# Fitting a nanobody to a bacterial GIY-YIG domain protein

The target is a bacterial GIY-YIG domain-containing protein: MYFLYILRSIKNGMFYIGSTNNLERRIAEHNSNRSRYTKNKGPFELSYKEEYNTNSEAKKREYYLKSLKSKKVIEKLINGPIV

The starting binder is a nanobody (VHH) of 126 residues: EVQLLESGGGLVQPGGSLRLSCAASGFTVNYYYMSWVRQAPGKGPEWVSGIRAFGSTTYYADSVQGRFTISRDNSKNTLYLQMNSLRAEDTAVYYCARNVYGYGRNPRRGLYFDSRGQGTLVTVSS

A model of the two together, with the target as the first chain:
């Protein structure tokens, strides 16, 4: 099982998008300041996740969401449907 | 595997108090928005309270504001709900829930969760 995930920084409110095969280990790495990508940007709340059968699918989704470069689009995604 | 186990429910008289516990495993409670949701017999689920990651902000439904307190103990990976001044209308099965959706919207929408426990029954009756 592979995951796309979105973290929200408690410090600055920014979103950080990634993918992993071990979600809880990866969140712990970010919150222990053990990721160069998010160093000194934490702490983080996990705001959103998607599950995929393959790493390729999760990576493709990660790349797509990063390419949007839009906080508004990410906020709309993590709020989910109103239903 | 994500697991949540509620406990601390029981029979209590109006005006009484209970403290509910939610022991979590498979994830770190402090990294998630966590909530309490209740379901009265024959009713739909009702969001009761929520707490943001790292514990800085708490939220309450109007019906419980001032009577209930949500908290967590990170050393025990456990969420709590202290319920005071209980009323008959508080009778319900109480669930703790891990919320992934709904964070960026109204936190009172904690009904959009990806995990919850089996619940603990609270009965408020004389």
């Amino acid at each position: 099982m592979y995951f796309l995930y979105i973290l929200r920084s408690i410090k600055n409110g920014m979103f950080y998008i990634g993918s992993t095969n071990n979600l809880e280990r990866r969140i712990a790495e970010h919150n222990s300041n053990r990721s160069r990508y998010t160093k000194n940007k934490g702490p983080f709340e996990l705001s959103y996740k998607e599950e995929y059968n393959t790493n390729s699918e999760a990576k493709k989704r990660e790349y797509y969401l990063k390419s949007l470069k839009s906080k508004k689009v990410i906020e709309k995604l993590i709020n989910g449907p109103i239903v | 595997e994500v697991q949540l186990l509620e406990s601390g429910g029981g029979l209590v008289q109006p005006g009484g108090s209970l403290r509910l516990s939610c022991a979590a495993s498979g994830f770190t409670v402090n990294y998630y928005y966590m909530s309490w949701v209740r379901q009265a017999p024959g009713k739909g689920p009702e969001w009761v309270s929520g707490i943001r990651a790292f514990g800085s902000t708490t939220y309450y439904a109007d019906s419980v504001q001032g009577r209930f307190t949500i908290s967590r103990d990170n050393s025990k990976n456990t969420l709590y709900l202290q319920m005071n001044s209980l009323r008959a209308e508080d009778t319900a099965v109480y669930y703790c829930a891990r919320n992934v959706y709904g964070y960026g919207r109204n936190p009172r929408r904690g009904l959009y969760f990806d995990s919850r426990g089996q619940g603990t029954l609270v009965t408020v009756s004389s």

Residues are numbered sequentially along each chain, not by an antibody scheme. The structures here are predicted, and every effect on binding comes from a model's scoring of the interface, not from measurement.

The site centers on a target strand running from F44 to E51. Around it lie a helix bearing E24, I27, A28 and N31, a patch formed by R8, I10 and P43, and the C-terminal tail, which ends at V83.

In the starting binder, CDR1 meets the helix through Y31 and Y32, while CDR2 places A53 and F54 near the beginning of the strand. CDR3 reaches across the strand toward the tail and supplies salt bridges, from R98 to target E24 and from D114 to target K49. Each variant is made from, and compared with, the best design so far.

## CDR3 and the target's tail

The first variant changes R to K at position 52, G to Y at position 102 and Y to I at position 112. It is far inferior by the score. In the starting design, R52 sits near the like charge of target R8, G102 forms a backbone hydrogen bond with target I78, and Y112 rests against target V83. The model cannot place the variant with confidence, so its new contacts are unknown and any explanation must draw on the old ones.

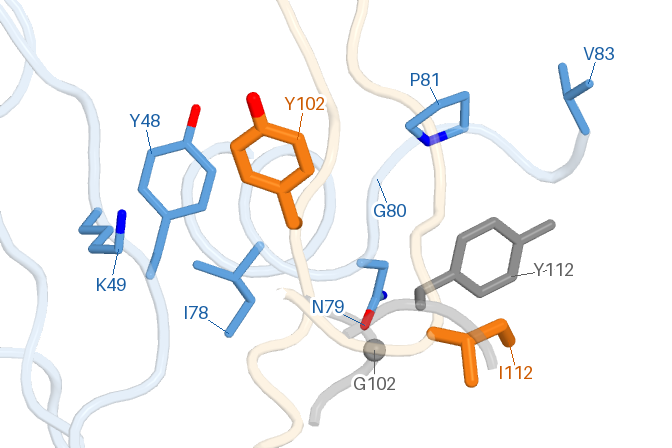
G to Y at position 102 and Y to I at position 112, laid onto the earlier pose, with old side chains gray, new ones orange, and target residues including K49, I78 and V83 blue. Each close-up shows one of several predicted models, with close polar atoms joined by dashes; a bond that most other predictions lack is treated as absent in the text.

Changing G to W at position 102 and Y to V at position 112 gives an inferior score, again without a reliable pose. Tryptophan may be too bulky for the space around the glycine, and valine may be too short to reach the target's tail.

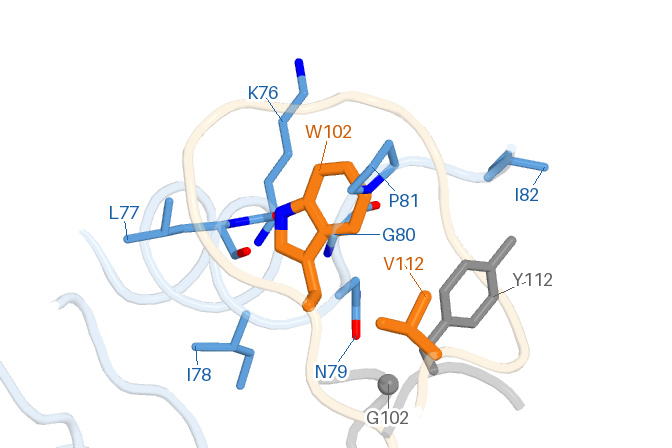
G to W at position 102 and Y to V at position 112, laid onto the earlier pose near target I78, N79 and P81.

## The helix and the neighboring strand

The next variant combines Y to P at position 31, R to G at position 98 and R to E at position 109. By the score it is inferior. Binder Y31 normally lies against target I27, A28 and N31, while its backbone bonds to that of target L46. Proline removes the aromatic ring and constrains the backbone, and glycine gives up the salt bridge to target E24. Either could explain the lack of a dependable pose, whereas R109 only grazes target P81 and I82 to begin with.

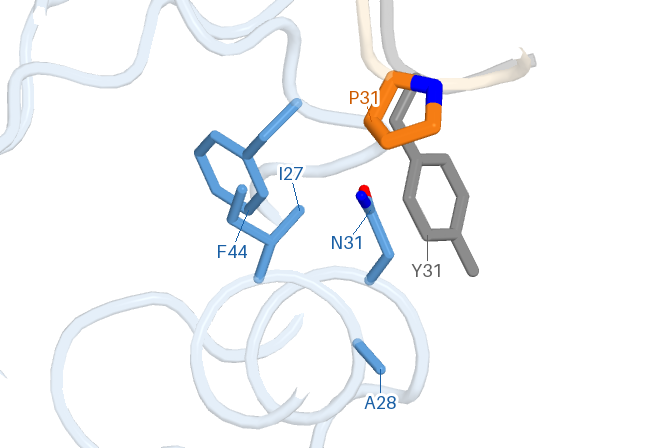
Y to P at position 31, beside target I27, A28, N31 and F44.

With Y to S at position 31 and D to Y at position 114, the design is far inferior. Its placement is uncertain, but serine offers little surface to cover the target helix, and a neutral tyrosine cannot replace the charge pairing of D114 with target K49.

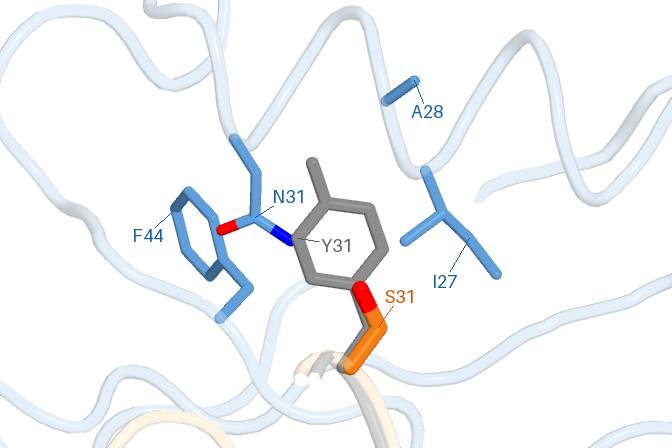
Y to S at position 31, laid onto the earlier pose beside target I27, A28 and N31.

Y to M at position 31, together with Y to G at position 103, also scores as inferior, and no clear pose emerges. Methionine is hydrophobic but lacks tyrosine's flat, rigid face. Glycine removes the side chain that hydrogen-bonds to target R8 and leans on target E45, and it may loosen CDR3 as well.

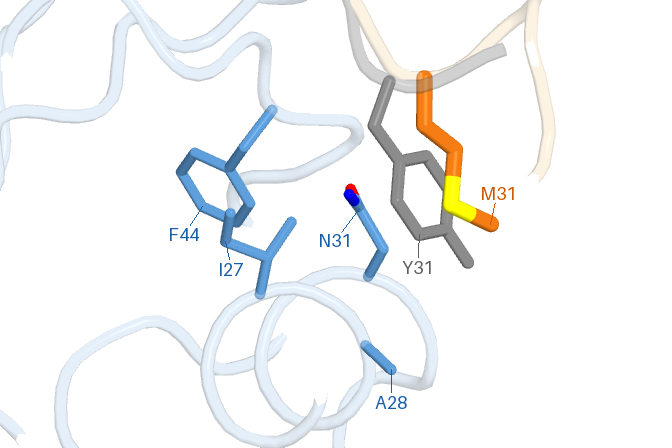
Y to M at position 31, with target I27, A28, N31 and F44.

A variant carrying Y to R at position 31, V to N at position 100 and Y to F at position 112 is inferior by a wide margin. Binder V100 normally nestles against target L46, Y48 and K49. Putting polar groups there and at position 31 plausibly costs more than removing the hydroxyl at 112, though there is no trustworthy pose to check.

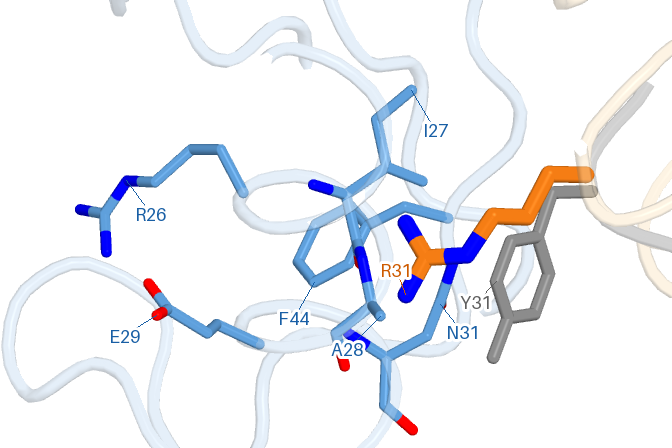
Y to R at position 31, laid onto the earlier pose near target R26, I27, A28 and N31.

Next come Y to N at position 32, R to G at position 109 and D to L at position 114. The score is far inferior, and the binder's placement is unresolved. Y32 hydrogen-bonds to target E24 and lies against both E24 and L46, a span that asparagine is probably too short to cover. Leucine, meanwhile, forfeits the salt bridge to target K49.

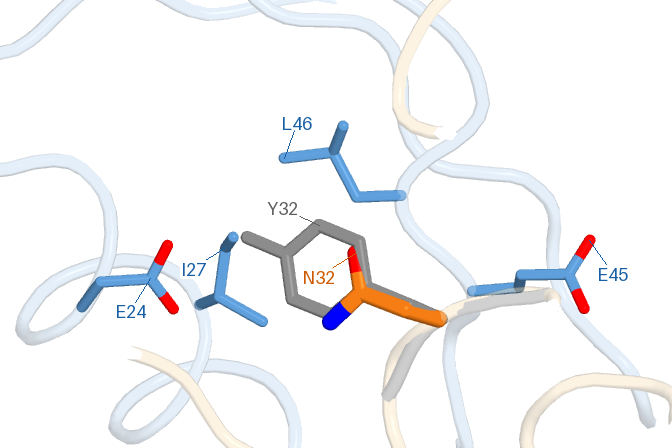
Y to N at position 32, laid onto the earlier pose near target E24, I27 and L46.

Pairing G to R at position 26 with Y to L at position 31 proves far inferior, with no convincing pose. Since G26 only brushes target E24, suspicion falls on the branched leucine, which may fit the helix less well than a ring. An effect of arginine on the shape of CDR1 cannot be excluded.

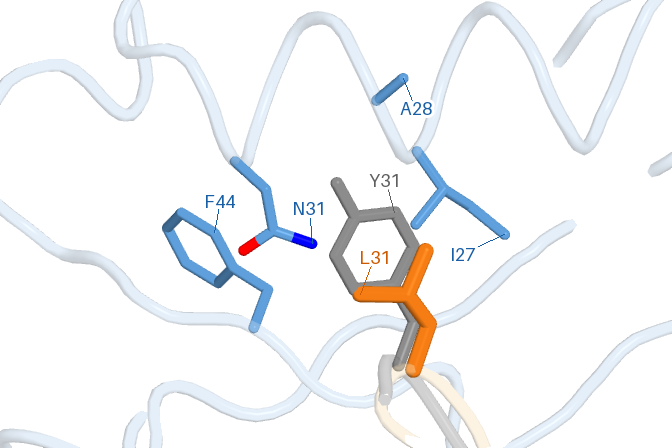
Y to L at position 31, beside target I27, A28, N31 and F44.

The combination of Y to H at position 32, G to P at position 104 and Y to E at position 112 is inferior by the score. Histidine offers a smaller ring to target E24 and L46. Proline may disturb the backbone hydrogen bond from G104 to target N79, and glutamate brings charge to a nonpolar contact with target V83. Without a firm pose, these remain possibilities.

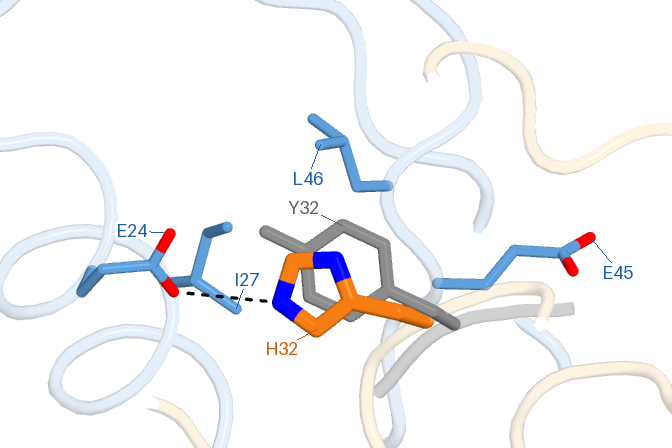
Y to H at position 32, with target E24, I27, E45 and L46.

Another variant makes Y to N at position 32, V to P at position 100 and G to P at position 104. It too is inferior and cannot be placed reliably. Besides losing the ring at 32, it stiffens CDR3 where the loop meets the target's strand and tail, which may keep it from following that surface.

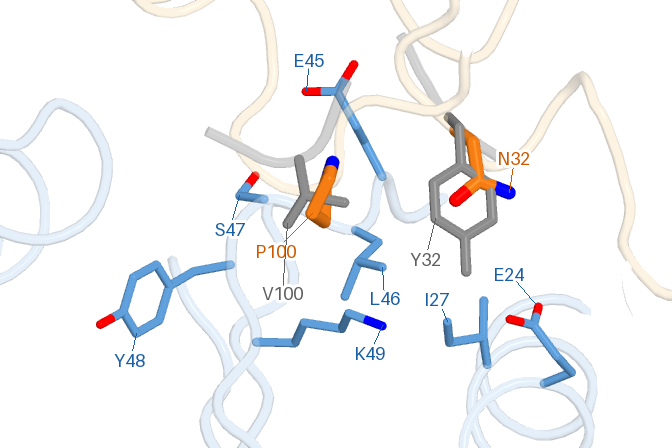
V to P at position 100 and Y to N at position 32, near target E24, L46, Y48 and K49.

## CDR2 and the beginning of the strand

Y to D at position 31, F to L at position 54 and R to Q at position 109 together give a far inferior score. Binder F54 rests on target N31 and P43, so it shares N31 with binder Y31. The model finds no settled pose, perhaps because this patch loses both aromatic partners at once.

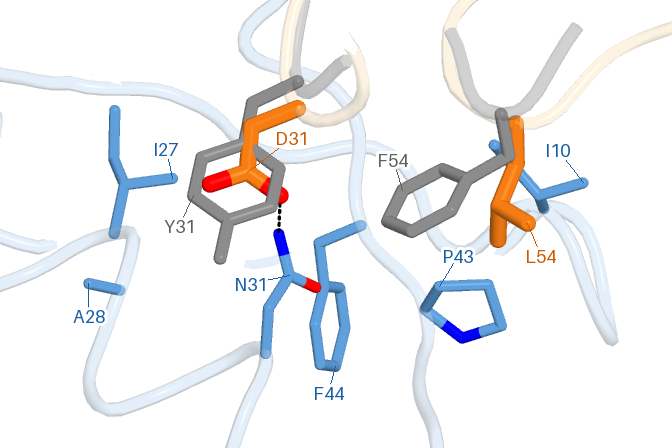
Y to D at position 31 and F to L at position 54, near target I10, I27, N31 and P43.

With A to K at position 53 and D to T at position 114, the result is again far inferior. A53 sits against target E45 and hydrogen-bonds to it through the backbone. Lysine might seem a natural partner for that glutamate, but it may not fit, and threonine drops the salt bridge to target K49. The pose is too uncertain to tell these effects apart.

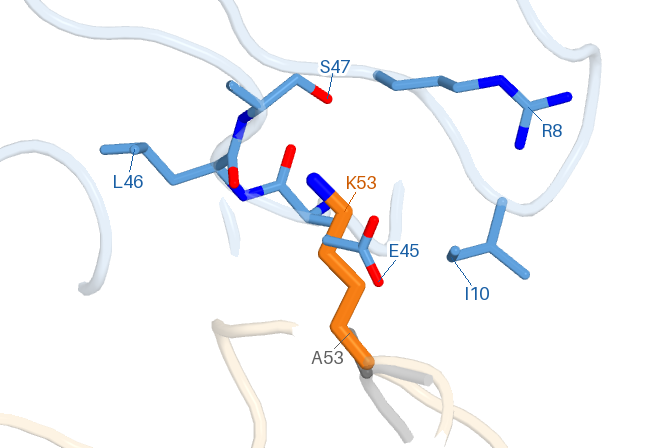
A to K at position 53, laid onto the earlier pose near target R8, I10 and E45.

The next variant changes G to K at position 26, F to W at position 54 and R to G at position 109. It is superior by the score and becomes the best design so far, so all three substitutions carry forward.

W54 keeps the contacts with target N31 and P43, extends to I10, and hydrogen-bonds to the backbone of F44. Tryptophan suits such a spot because it offers a larger ring system and an NH donor that phenylalanine lacks. K26 still only skims target E24, and G109 has no lasting contact with the target. That makes W54 the likeliest contributor, although no variant tests it alone.

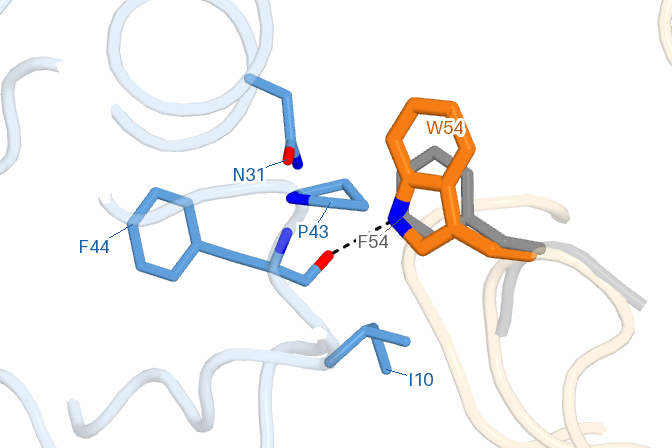
F to W at position 54, with target I10, N31, P43 and F44.

## CDR3 between strand and tail

G to V at position 102 and Y to W at position 112 yield a superior score. Both are kept, making this the best design so far.

Position 102 trades its backbone bond to target I78 for packing against K49 and E51 on the strand. At 112, tyrosine lies against target P81 and V83 and bonds to the V83 backbone, whereas tryptophan lies against P81 and I82 and bonds to the P81 backbone. Nearby, V100 gains contact with target S47, Y101 gains a backbone hydrogen bond to that same serine, and Y103 settles against target Y48. Binder Y32 loses its packing against target E24.

Valine favors an extended backbone, so it may help CDR3 line up with the target strand without the bulk of the aromatics tried at 102. Its contribution cannot be separated from that of W112.

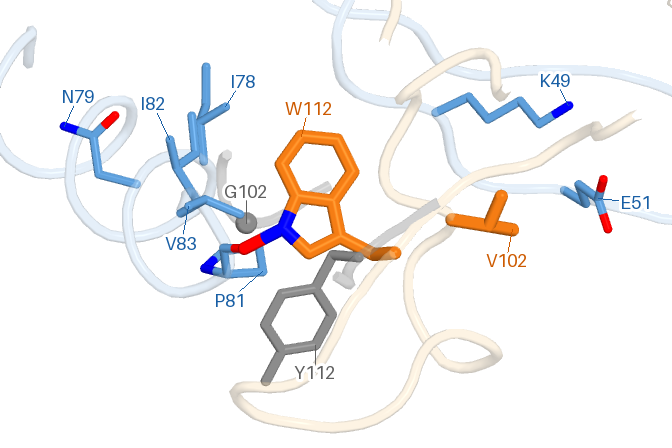
Y to W at position 112 and G to V at position 102, near target K49, E51, P81 and I82.

Changing F to Y at position 27 and Y to A at position 101 leaves the design inferior to the best so far. Either ring at 27 contacts target E24. A101 keeps the backbone bonds to target S47 and K49 and still touches Y48, but meets I78 in place of P81. Although Y32 regains its packing on target E24, CDR3 loses several links: V100 to target S47, the backbone bond from Y103 to target K49, and a salt bridge from R105 to target E51. The ring at 101 may therefore help hold its neighbors along the strand.

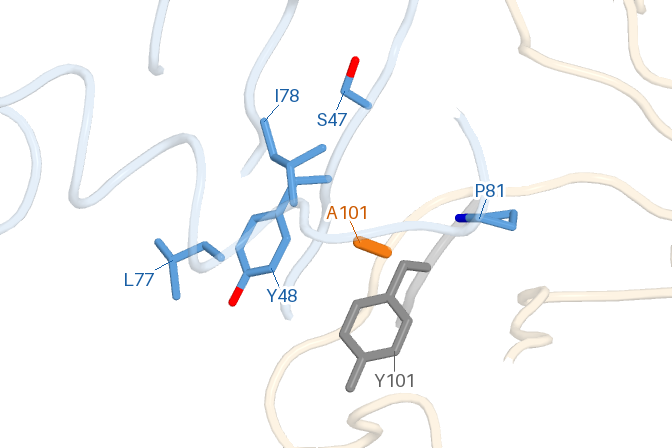
Y to A at position 101, with target S47, Y48, I78 and P81.

A variant with K to G at position 26 and W to E at position 112 is far inferior by the score. Position 26 remains at the fringe of target E24, and Y32 again recovers its packing there. E112, however, makes no stable contact, giving up tryptophan's hold on target P81 and I82. This seems the likelier cause, since a carboxylate is a poor match for those nonpolar side chains and cannot donate a hydrogen bond to the backbone.

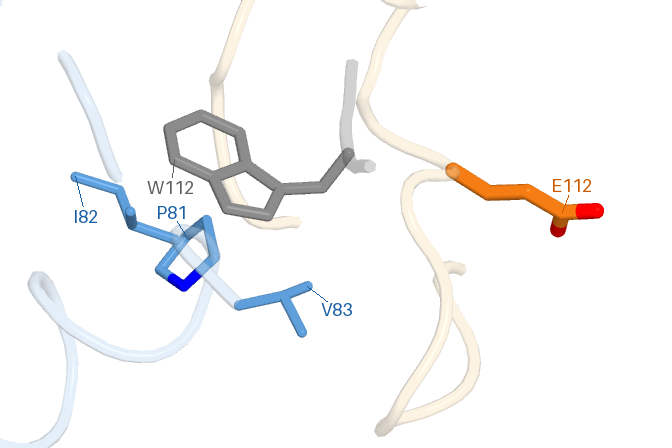
W to E at position 112, beside target P81, I82 and V83.

V to A at position 100 and Y to F at position 103 produce a far inferior score, and the binder shifts on the target. A100 loses valine's contacts with target L46 through K49. Where Y103 lies against target Y48 and E50 and bonds to the K49 backbone, F103 only grazes Y48 and L77 through N79. The backbone bonds from Y101 to the strand disappear, as does the contact of F27 with target E24. Both substitutions are chemically modest, which suggests that the strand pairing depends on a close side-chain fit.

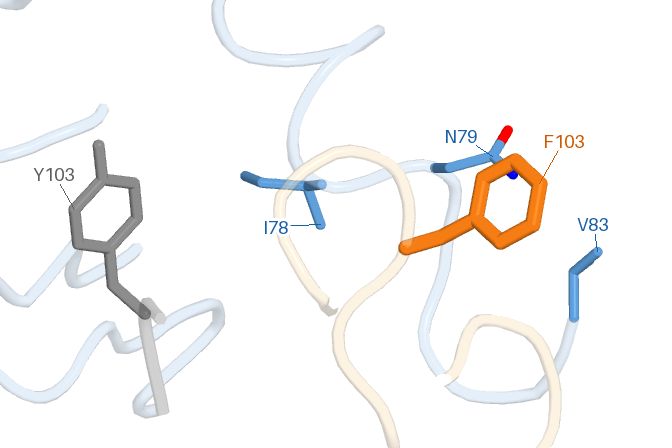
Y to F at position 103, with the old binder laid onto the new pose near target I78, N79 and V83.

## The aromatic residues around the helix

Combining Y to L at position 31, Y to K at position 33 and W to L at position 54 is far inferior by the score, and leaves no credible pose. Y33 has only a glancing contact with target E45. The leucines probably matter more, as they remove the rings covering the helix and target I10 and P43, along with the hydrogen bond to target F44.

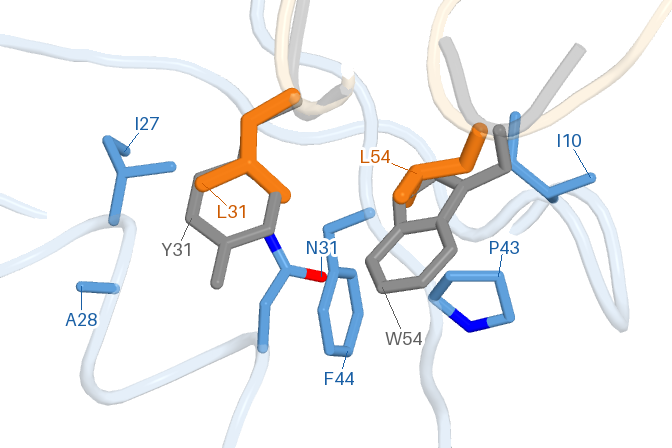
Y to L at position 31 and W to L at position 54, near target I10, I27, N31, P43 and F44.

With F to H at position 27 and Y to S at position 101, the score is far inferior. H27 stays against target E24 and adds a hydrogen bond to it, but Y32 loses its own bond to E24, and Y31 comes away from target A28 and N31. S101 preserves the backbone pairing and the contact with target Y48, yet no longer reaches P81. The new hydrogen bond apparently does not make up for these losses.

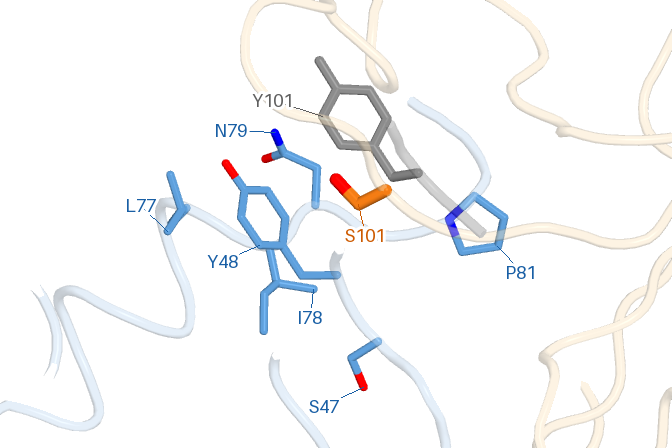
Y to S at position 101, with target S47, Y48, I78 and P81.

## What this target wants from a binder

The best design overall carries G to K at position 26, F to W at position 54, G to V at position 102, R to G at position 109 and Y to W at position 112. It is far superior to the start by the score, and its predicted interface is moderately confident.

Its sequence is: EVQLLESGGGLVQPGGSLRLSCAASKFTVNYYYMSWVRQAPGKGPEWVSGIRAWGSTTYYADSVQGRFTISRDNSKNTLYLQMNSLRAEDTAVYYCARNVYVYGRNPRGGLWFDSRGQGTLVTVSS

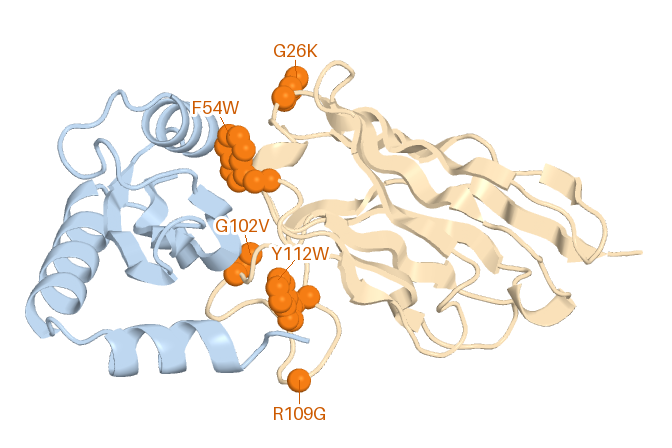
The whole final complex, with the target pale blue, the binder pale orange, and side chains that differ from the start as orange spheres.

The predictions favor a CDR3 that pairs with the target strand through the backbones of Y101 and Y103, supported by their rings and by valines at 100 and 102. They also favor tryptophans at 54 and 112, each combining nonpolar packing with a hydrogen bond to the target's backbone. At the helix, the preferred binder keeps the aromatics F27, Y31 and Y32. It also retains a small A53 against target E45, and salt bridges from R52, R98, R105 and D114 to target E45, E24, E51 and K49, respectively. Binder positions 26 and 109 contribute little direct contact.

The predictions disfavor variants that strip the rings from 31, 54 or 101, replace Y32 or D114, put proline into CDR3, or place a smaller or acidic residue at 112. Because every variant combines substitutions, these preferences are inferences. Together they point to a binder that follows the strand closely and covers the patches on either side with broad aromatic side chains.